Side-chain variants of a minibinder against an alphaproteobacterial phosphatase-like protein

The binder covers a surface of loops and adjoining helices, mixing nonpolar side chains with polar and charged groups, on the beta-lactamase hydrolase-like protein phosphatase-like domain-containing protein from Alphaproteobacteria. All structures here are modelled, and their effects on binding are computed rather than measured.

Target sequence: MDIRKITDRYNVSPQINPEDAPAIKAAGITTVICNRPDAEVPPSHQSDAMREAVEAAGLRFEVLPITHQTMTPDRVAQQAALVDASEGPVLAYCASGTRCSILWALSQAGKQSSDAILSAVAQAGYDLGALRPTLDAAAAAQR

Starting binder, 63 residues: NQERFREARELFERVGRGAGKDPGEPRLYRAIAEIAYRQDPSLLEKWKKLSPEEVMDEAFRYL

Predicted structure:
């Protein structure tokens, strides 16, 4: 189980296992967000199975699948809203944590510098430097 | 090695042009292809044979 911190409230990881749920709770996480579509995982790790295990550990579980067709402004906003609604720190997961980190980075465009955004995800282990033109364009569009 | 890196950059540009329809989407899709390639450079030879849409589908499954 590999929790990677981007901010005090937003953490990401690669795919988690149902048996990780007690340790995730013990780490101080209050909400888990599944960003991975069911088609990518075997039945043991699909959202229904993961929900059962995560909720049994006393955590909130949310599902917001992300593919290239659904990495959209609406889904970026929905991810941010789930984080804002959480009582405490969030753990979002996908295959490697990269999709979850991109969602966060896009949600921050125009709210803090592109340098700060990219530094935060890099400290968590994600080199998203290729996003800089996208982040800069989104920030400029807000002015 | 330098030939593969140049081929990768050409692929990223092709994918960006082919997958996006709005002004911002080509930048995002190009970036996503590059991010996925950096995580698994062995994907390049397979991706050369794929359409931009197929590259995006595969890249996201790795991320």
């Amino acid at each position: 189980m590999d929790i990677r911190k981007i901010t005090d409230r937003y953490n990401v990881s690669p795919q988690i296992n149902p048996e990780d749920a007690p340790a995730i709770k013990a780490a101080g996480i209050t909400t888990v967000i599944c960003n991975r579509p069911d088609a990518e995982v075997p039945p043991s790790h699909q959202s229904d199975a993961m929900r059962e295990a995560v909720e049994a550990a006393g955590l909130r579980f949310e599902v917001l699948p992300i593919t290239h067709q659904t990495m959209t402004p609406d889904r970026v906003a929905q991810q941010a809203a789930l984080v804002d609604a959480s009582e405490g720190p969030v753990l979002a997961y996908c295959a490697s944590g990269t999709r979850c980190s991109i969602l966060w980075a896009l949600s921050q465009a125009g709210k803090q510098s592109s340098d700060a955004i990219l530094s935060a995800v890099a400290q968590a282990g994600y080199d998203l430097g290729a996003l800089r033109p996208t982040l800069d364009a989104a920030a400029a569009a807000q002015r | 090695n330098q030939e593969r890196f140049r081929e990768a950059r050409e692929l990223f540009e092709r994918v960006g042009r082919g997958a996006g329809k709005d002004p911002g989407e080509p930048r995002l899709y190009r970036a996503i292809a590059e991010i996925a390639y950096r995580q698994d450079p062995s994907l390049l030879e397979k991706w050369k044979k794929l359409s931009p849409e197929e590259v995006m589908d595969e890249a996201f499954r790795y991320l």

Residues belong to the binder unless assigned to the target. At the start, the binder's second helix lies along target D127 to T134, its fourth helix meets target H68 and its neighbours, and its terminal L63 hydrogen bonds to the backbone of target S96, T98 and R99. Each design adds one mutation to the running best, initially the starting sequence, and only improvements are carried forward.

R61A shortens an arginine in the fourth helix that rests against target E40. Given this mutation, the variant is expected to roughly equal the running best in binding. Alanine only grazes target R36, E40, A95 and R99, suggesting that the arginine adds little despite the opposite charge nearby.

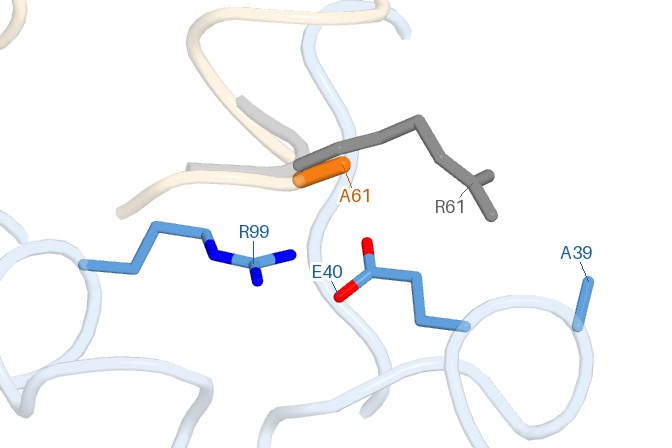
R61A beside target A39, E40 and R99, with the old side chain gray, the new one orange and target residues blue. Dashes in these pictures mark polar contacts in a single prediction; a bond that most other predictions lack is treated as absent in the text.

R27M replaces an arginine in the second helix that leans on target P133. Under this mutation, predicted binding is essentially unaffected. Methionine touches target P133 and T134, and probably stands in for the nonpolar stem of arginine.

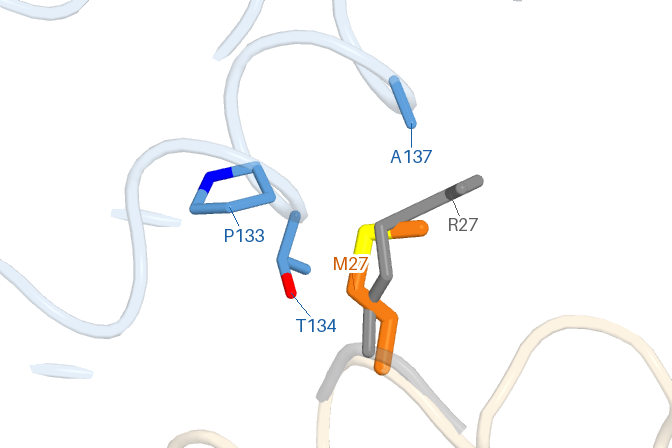
R27M with target P133, T134 and A137.

I32S puts a small polar residue in the second helix, where isoleucine brushes target M71 and I102. When it is applied, modelled binding should persist about unchanged. Serine makes no lasting contact, while Y29 settles against target H68 and I35 leaves target L131. The isoleucine appears peripheral in this design.

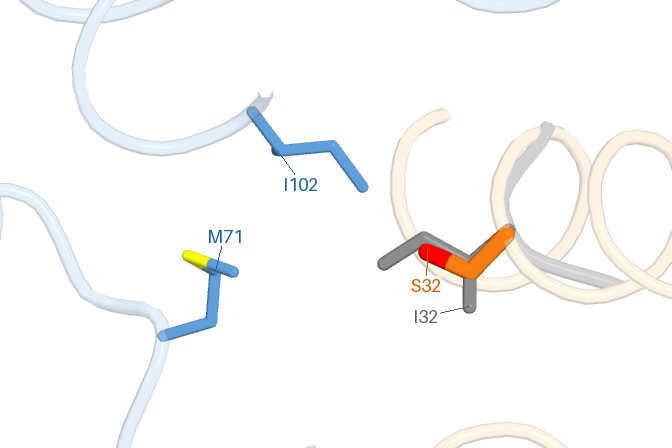
I32S with target M71 and I102.

E53Y exchanges a glutamate in the fourth helix that touches and hydrogen bonds to target H68. The variant is expected to match the running best. Tyrosine lies against target H68 and Q69 and hydrogen bonds to the latter, while D57 loses its bond to target H68. These gains and losses may cancel.

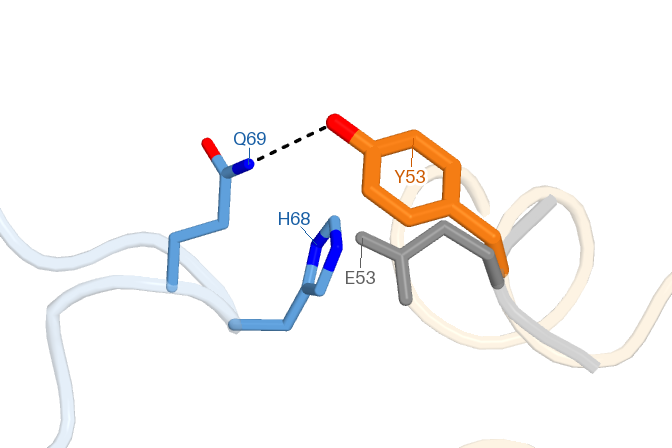
E53Y with target H68 and Q69.

G18A adds a methyl group in the first helix, where glycine has no stable contact with the target. Computed binding stays about the same. Alanine also remains out of contact, and its generally greater preference for helices brings no evident benefit.

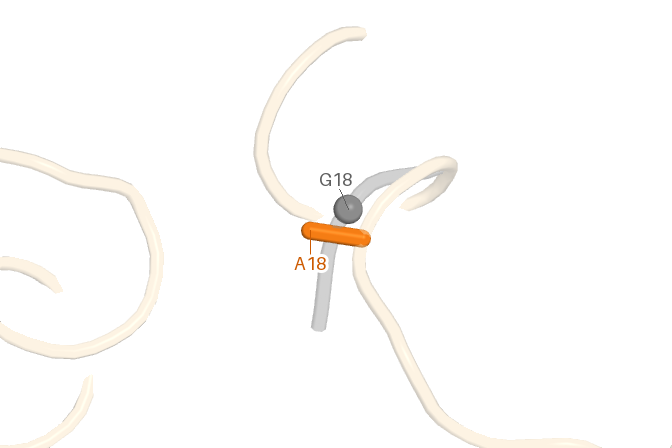
G18A, with no target residue near enough to draw.

M56E introduces a charge in the fourth helix, where methionine sits against target H68. With this change, binding is predicted to weaken. Glutamate still touches that histidine, as Y29 now does, but L63 loses its backbone bonds to target T98 and R99. A carboxylate is costly to shield from water and may shift the helix enough to unsettle the terminus.

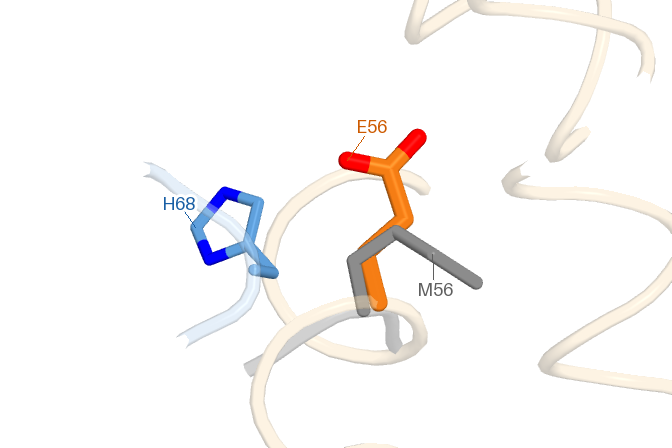
M56E with target H68.

R27L places a branched nonpolar residue where arginine meets target P133. Given R27L, the variant is expected to bind about as well as the running best. Leucine keeps that contact and its backbone bonds to target T134, while Y29 moves against target H68 and I35 leaves target A130. As with methionine, the result suggests that this position needs no charge.

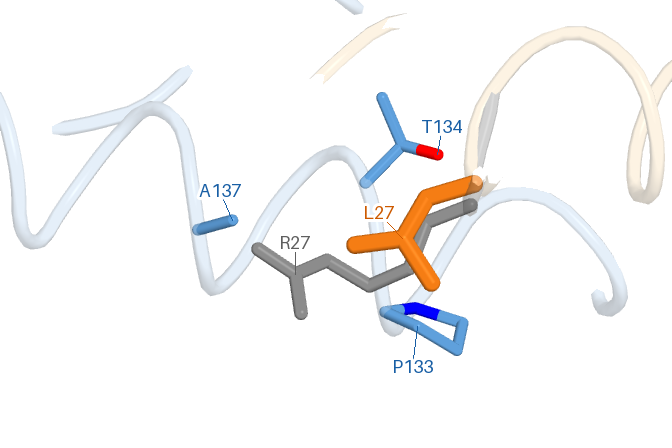
R27L with target P133, T134 and A137.

P26A replaces a proline in the second helix that has no persistent contact with the target. Under P26A, predicted binding is better, and this design becomes the running best. Alanine makes no steady contact either, though Y29 comes to rest on target H68 and L28 leaves target T134. The contacts do not explain the gain; removing proline's backbone constraint may let the helix sit more favorably.

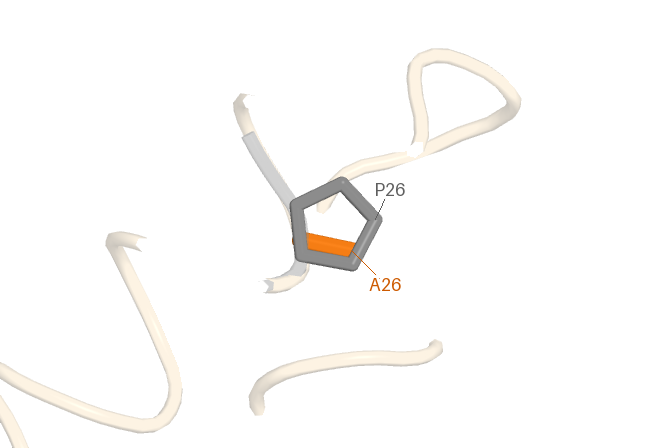
P26A, with no target residue within drawing range.

Y62R changes a tyrosine in the fourth helix whose backbone hydrogen bonds to target S96. When it is applied, modelled binding should strengthen, so P26A/Y62R is carried forward. Arginine only skims target A95 and S96, I35 leaves target L131, and D57 loses its bond to target H68. No new contact accounts for the improvement, although a flexible, well-solvated side chain may suit this edge better than a ring.

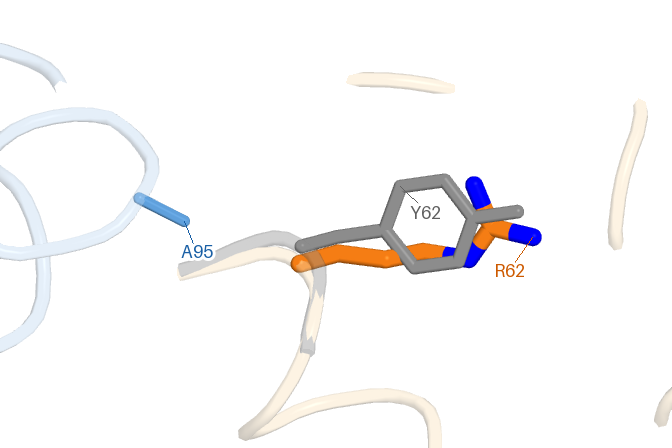
Y62R with target A95.

F60I alters a phenylalanine in the fourth helix that contacts target T67, H68, M71 and R99, with a backbone hydrogen bond to that arginine. The variant is expected to surpass the running best, which becomes P26A/F60I/Y62R. Isoleucine keeps all these contacts except target M71, while I32 reaches target H68 and the R62 backbone bonds to target S96. The smaller side chain plausibly lets both helices settle closer.

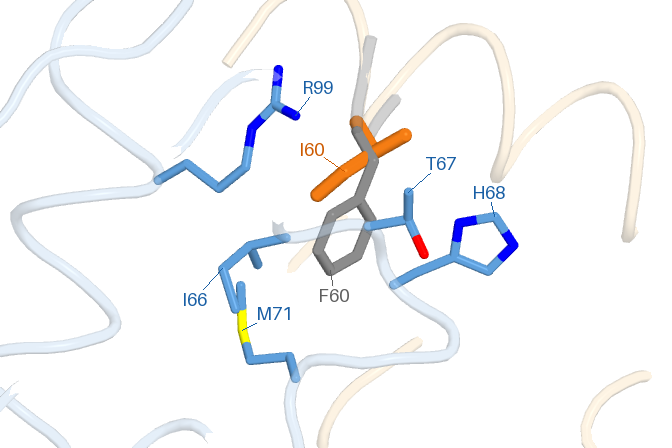
F60I with target I66, T67, H68, M71 and R99.

L28I moves the branch point of a leucine in the second helix that now lies against target M71. Under L28I, computed binding is largely unaffected. Isoleucine retains the contact, as seems reasonable for a residue of like size and polarity, although R62 loses its backbone bond to target S96.

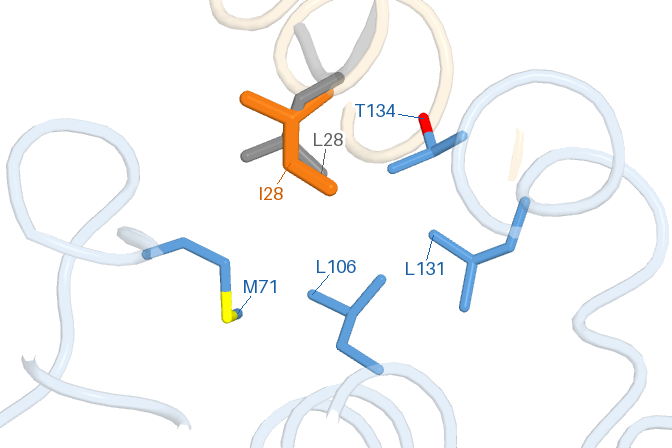
L28I with target M71, L106, L131 and T134.

I60W puts tryptophan where isoleucine nestles among target T67, H68 and R99. When it is applied, binding is predicted to weaken greatly. Tryptophan keeps those partners, adds target I66 and M71, and hydrogen bonds to the target I66 backbone, while I32 parts from target H68. The rigid double ring probably crowds the site, at a cost that the added contacts cannot repay.

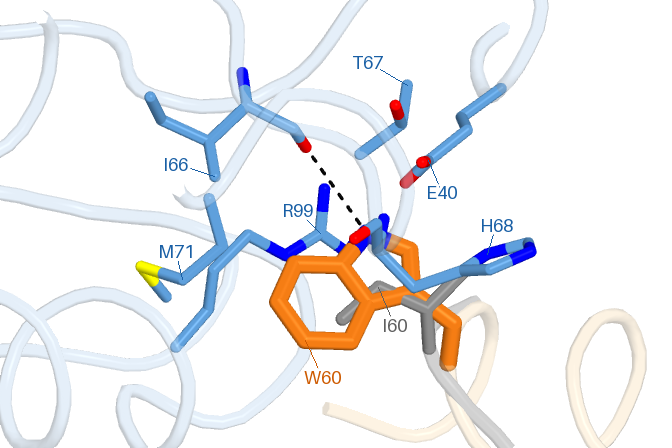
I60W with target E40, I66, T67, H68, M71 and R99.

I60M swaps the same isoleucine, beside target T67, H68 and R99, for an unbranched chain. The variant is expected to be on a par with the running best. Methionine also reaches target M71 and L63 leans on target R99, but I32 leaves target H68 and R62 loses its bond to target S96. Since methionine touches the same residues as phenylalanine did, shape seems to matter here, with aliphatic chains fitting better than rings.

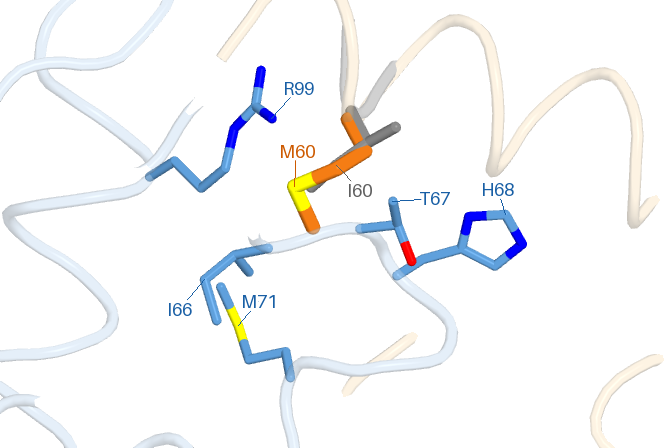
I60M with target I66, T67, H68, M71 and R99.

Y29F removes the hydroxyl from a tyrosine in the second helix that rests on target H68. Predicted binding hardly changes. The ring keeps its contact, so the hydroxyl appears dispensable. Elsewhere I35, E53 and L63 draw against target A130, H68 and R99, respectively, while I32 and R62 lose their links to target H68 and S96.

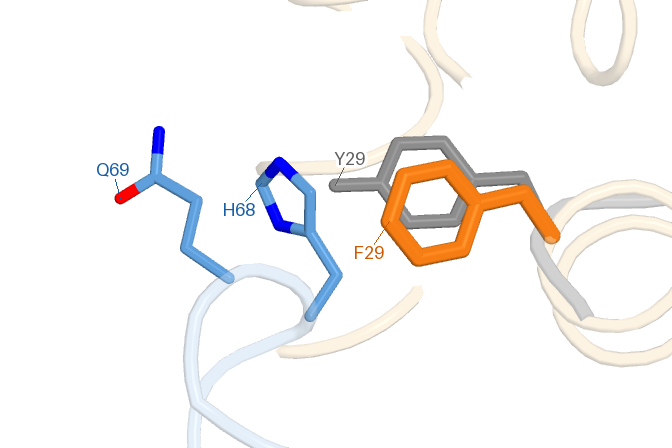
Y29F with target H68 and Q69.

Q39G removes a side chain in the second helix that hydrogen bonds to target T98. With glycine in place, modelled binding should remain much as it was. The contact disappears with nothing to replace it, suggesting that this bond offers little over bonding to water.

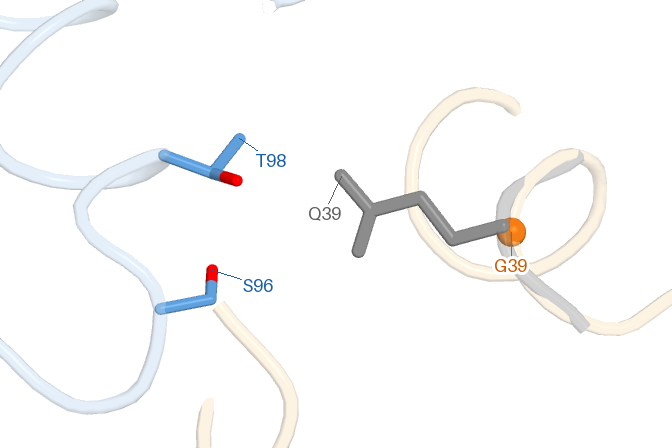
Q39G with target S96 and T98.

E53L substitutes leucine for the glutamate that now hydrogen bonds to target H68 and Q69. Given E53L, the variant is expected to bind much like the running best. Leucine has no sustained contact, Y29 gains a bond to the target H68 backbone, and R62 loses its bond to target S96. Together with E53Y, this implies a permissive position.

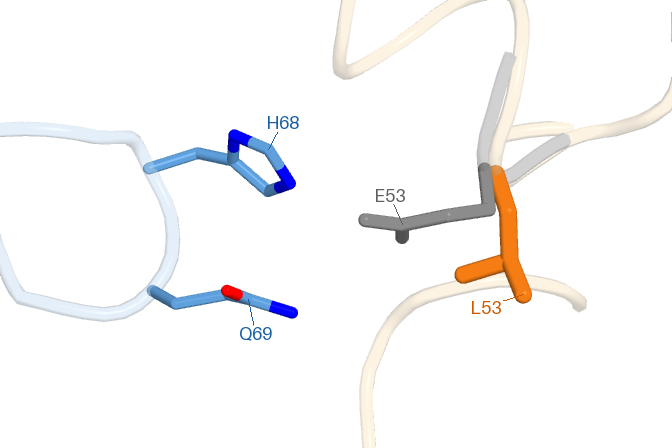
E53L with target H68 and Q69.

Q39R puts a longer, charged side chain in place of the glutamine bonded to target T98. Under Q39R, computed binding is about the same. Arginine hydrogen bonds to target S96 and T98 and lies against the threonine. Neither adding nor removing polar contacts here seems to matter, perhaps because water competes for them.

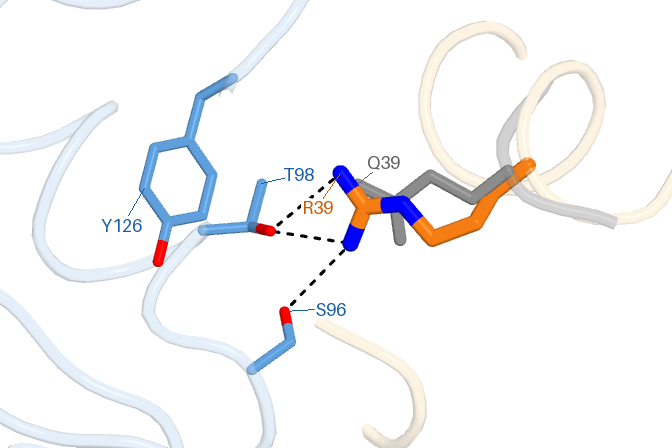
Q39R with target S96, T98 and Y126.

L28F introduces a ring where leucine touches target M71. When it is applied, predicted binding should hold roughly steady. Phenylalanine spreads across target M71, I102, L106 and L131, but I32 leaves target H68 and R62 loses its bond to target S96. The wider nonpolar contact may be offset by adjustments elsewhere.

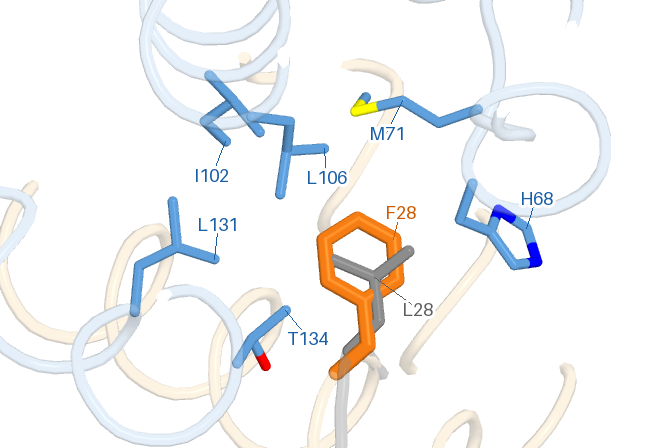
L28F with target H68, M71, I102, L106, L131 and T134.

D57T neutralizes an aspartate in the fourth helix that only glances off target H68. The variant is expected to stay about level with the running best. Threonine is just as marginal, and R62 loses its backbone bond to target S96, suggesting that neither the charge nor that bond is essential.

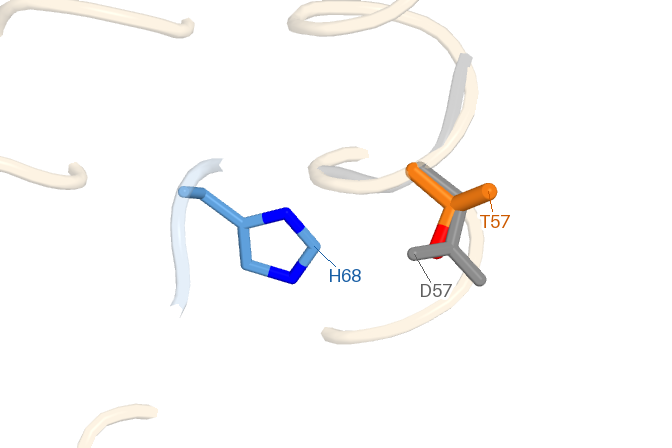
D57T with target H68.

The best design overall is P26A/F60I/Y62R. It is predicted to bind far better than the start, and its interface is modelled with confidence.

Final binder: NQERFREARELFERVGRGAGKDPGEARLYRAIAEIAYRQDPSLLEKWKKLSPEEVMDEAIRRL

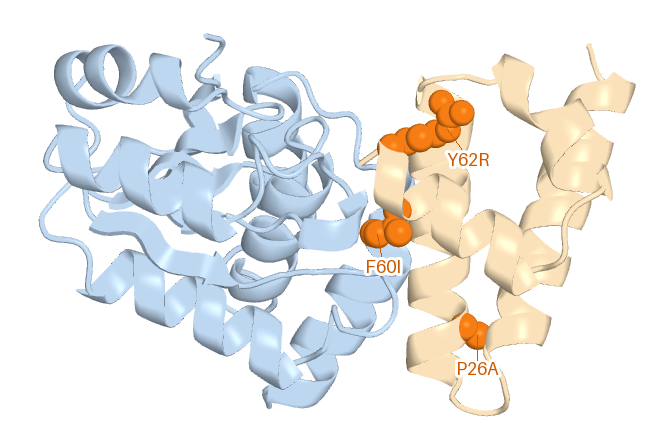
The final complex, with the target pale blue, the binder pale orange and the side chains of P26A/F60I/Y62R as orange spheres.

The predictions favor a binder that surrounds target H68 with largely nonpolar side chains, here Y29, I32, M56 and I60, while the L63 backbone bonds to target S96, T98 and R99. Positions 56 and 60 are the most sensitive of the contacts tested: methionine is preferred to glutamate at 56, and isoleucine or methionine to an aromatic ring at 60. A31, E34 and I35 cover target L128, A130 and L131, and R38 forms a salt bridge with target D127, although these positions, like 63, are not varied.

The predictions also favor alanine over proline at 26 and arginine over tyrosine at 62, even though neither new side chain makes substantial contact. Positions 18, 27, 28, 29, 32, 39, 53, 57 and 61 tolerate the substitutions tried. The models argue against a negative charge at 56, against tryptophan at 60 above all, and against assuming that added contacts mean tighter binding.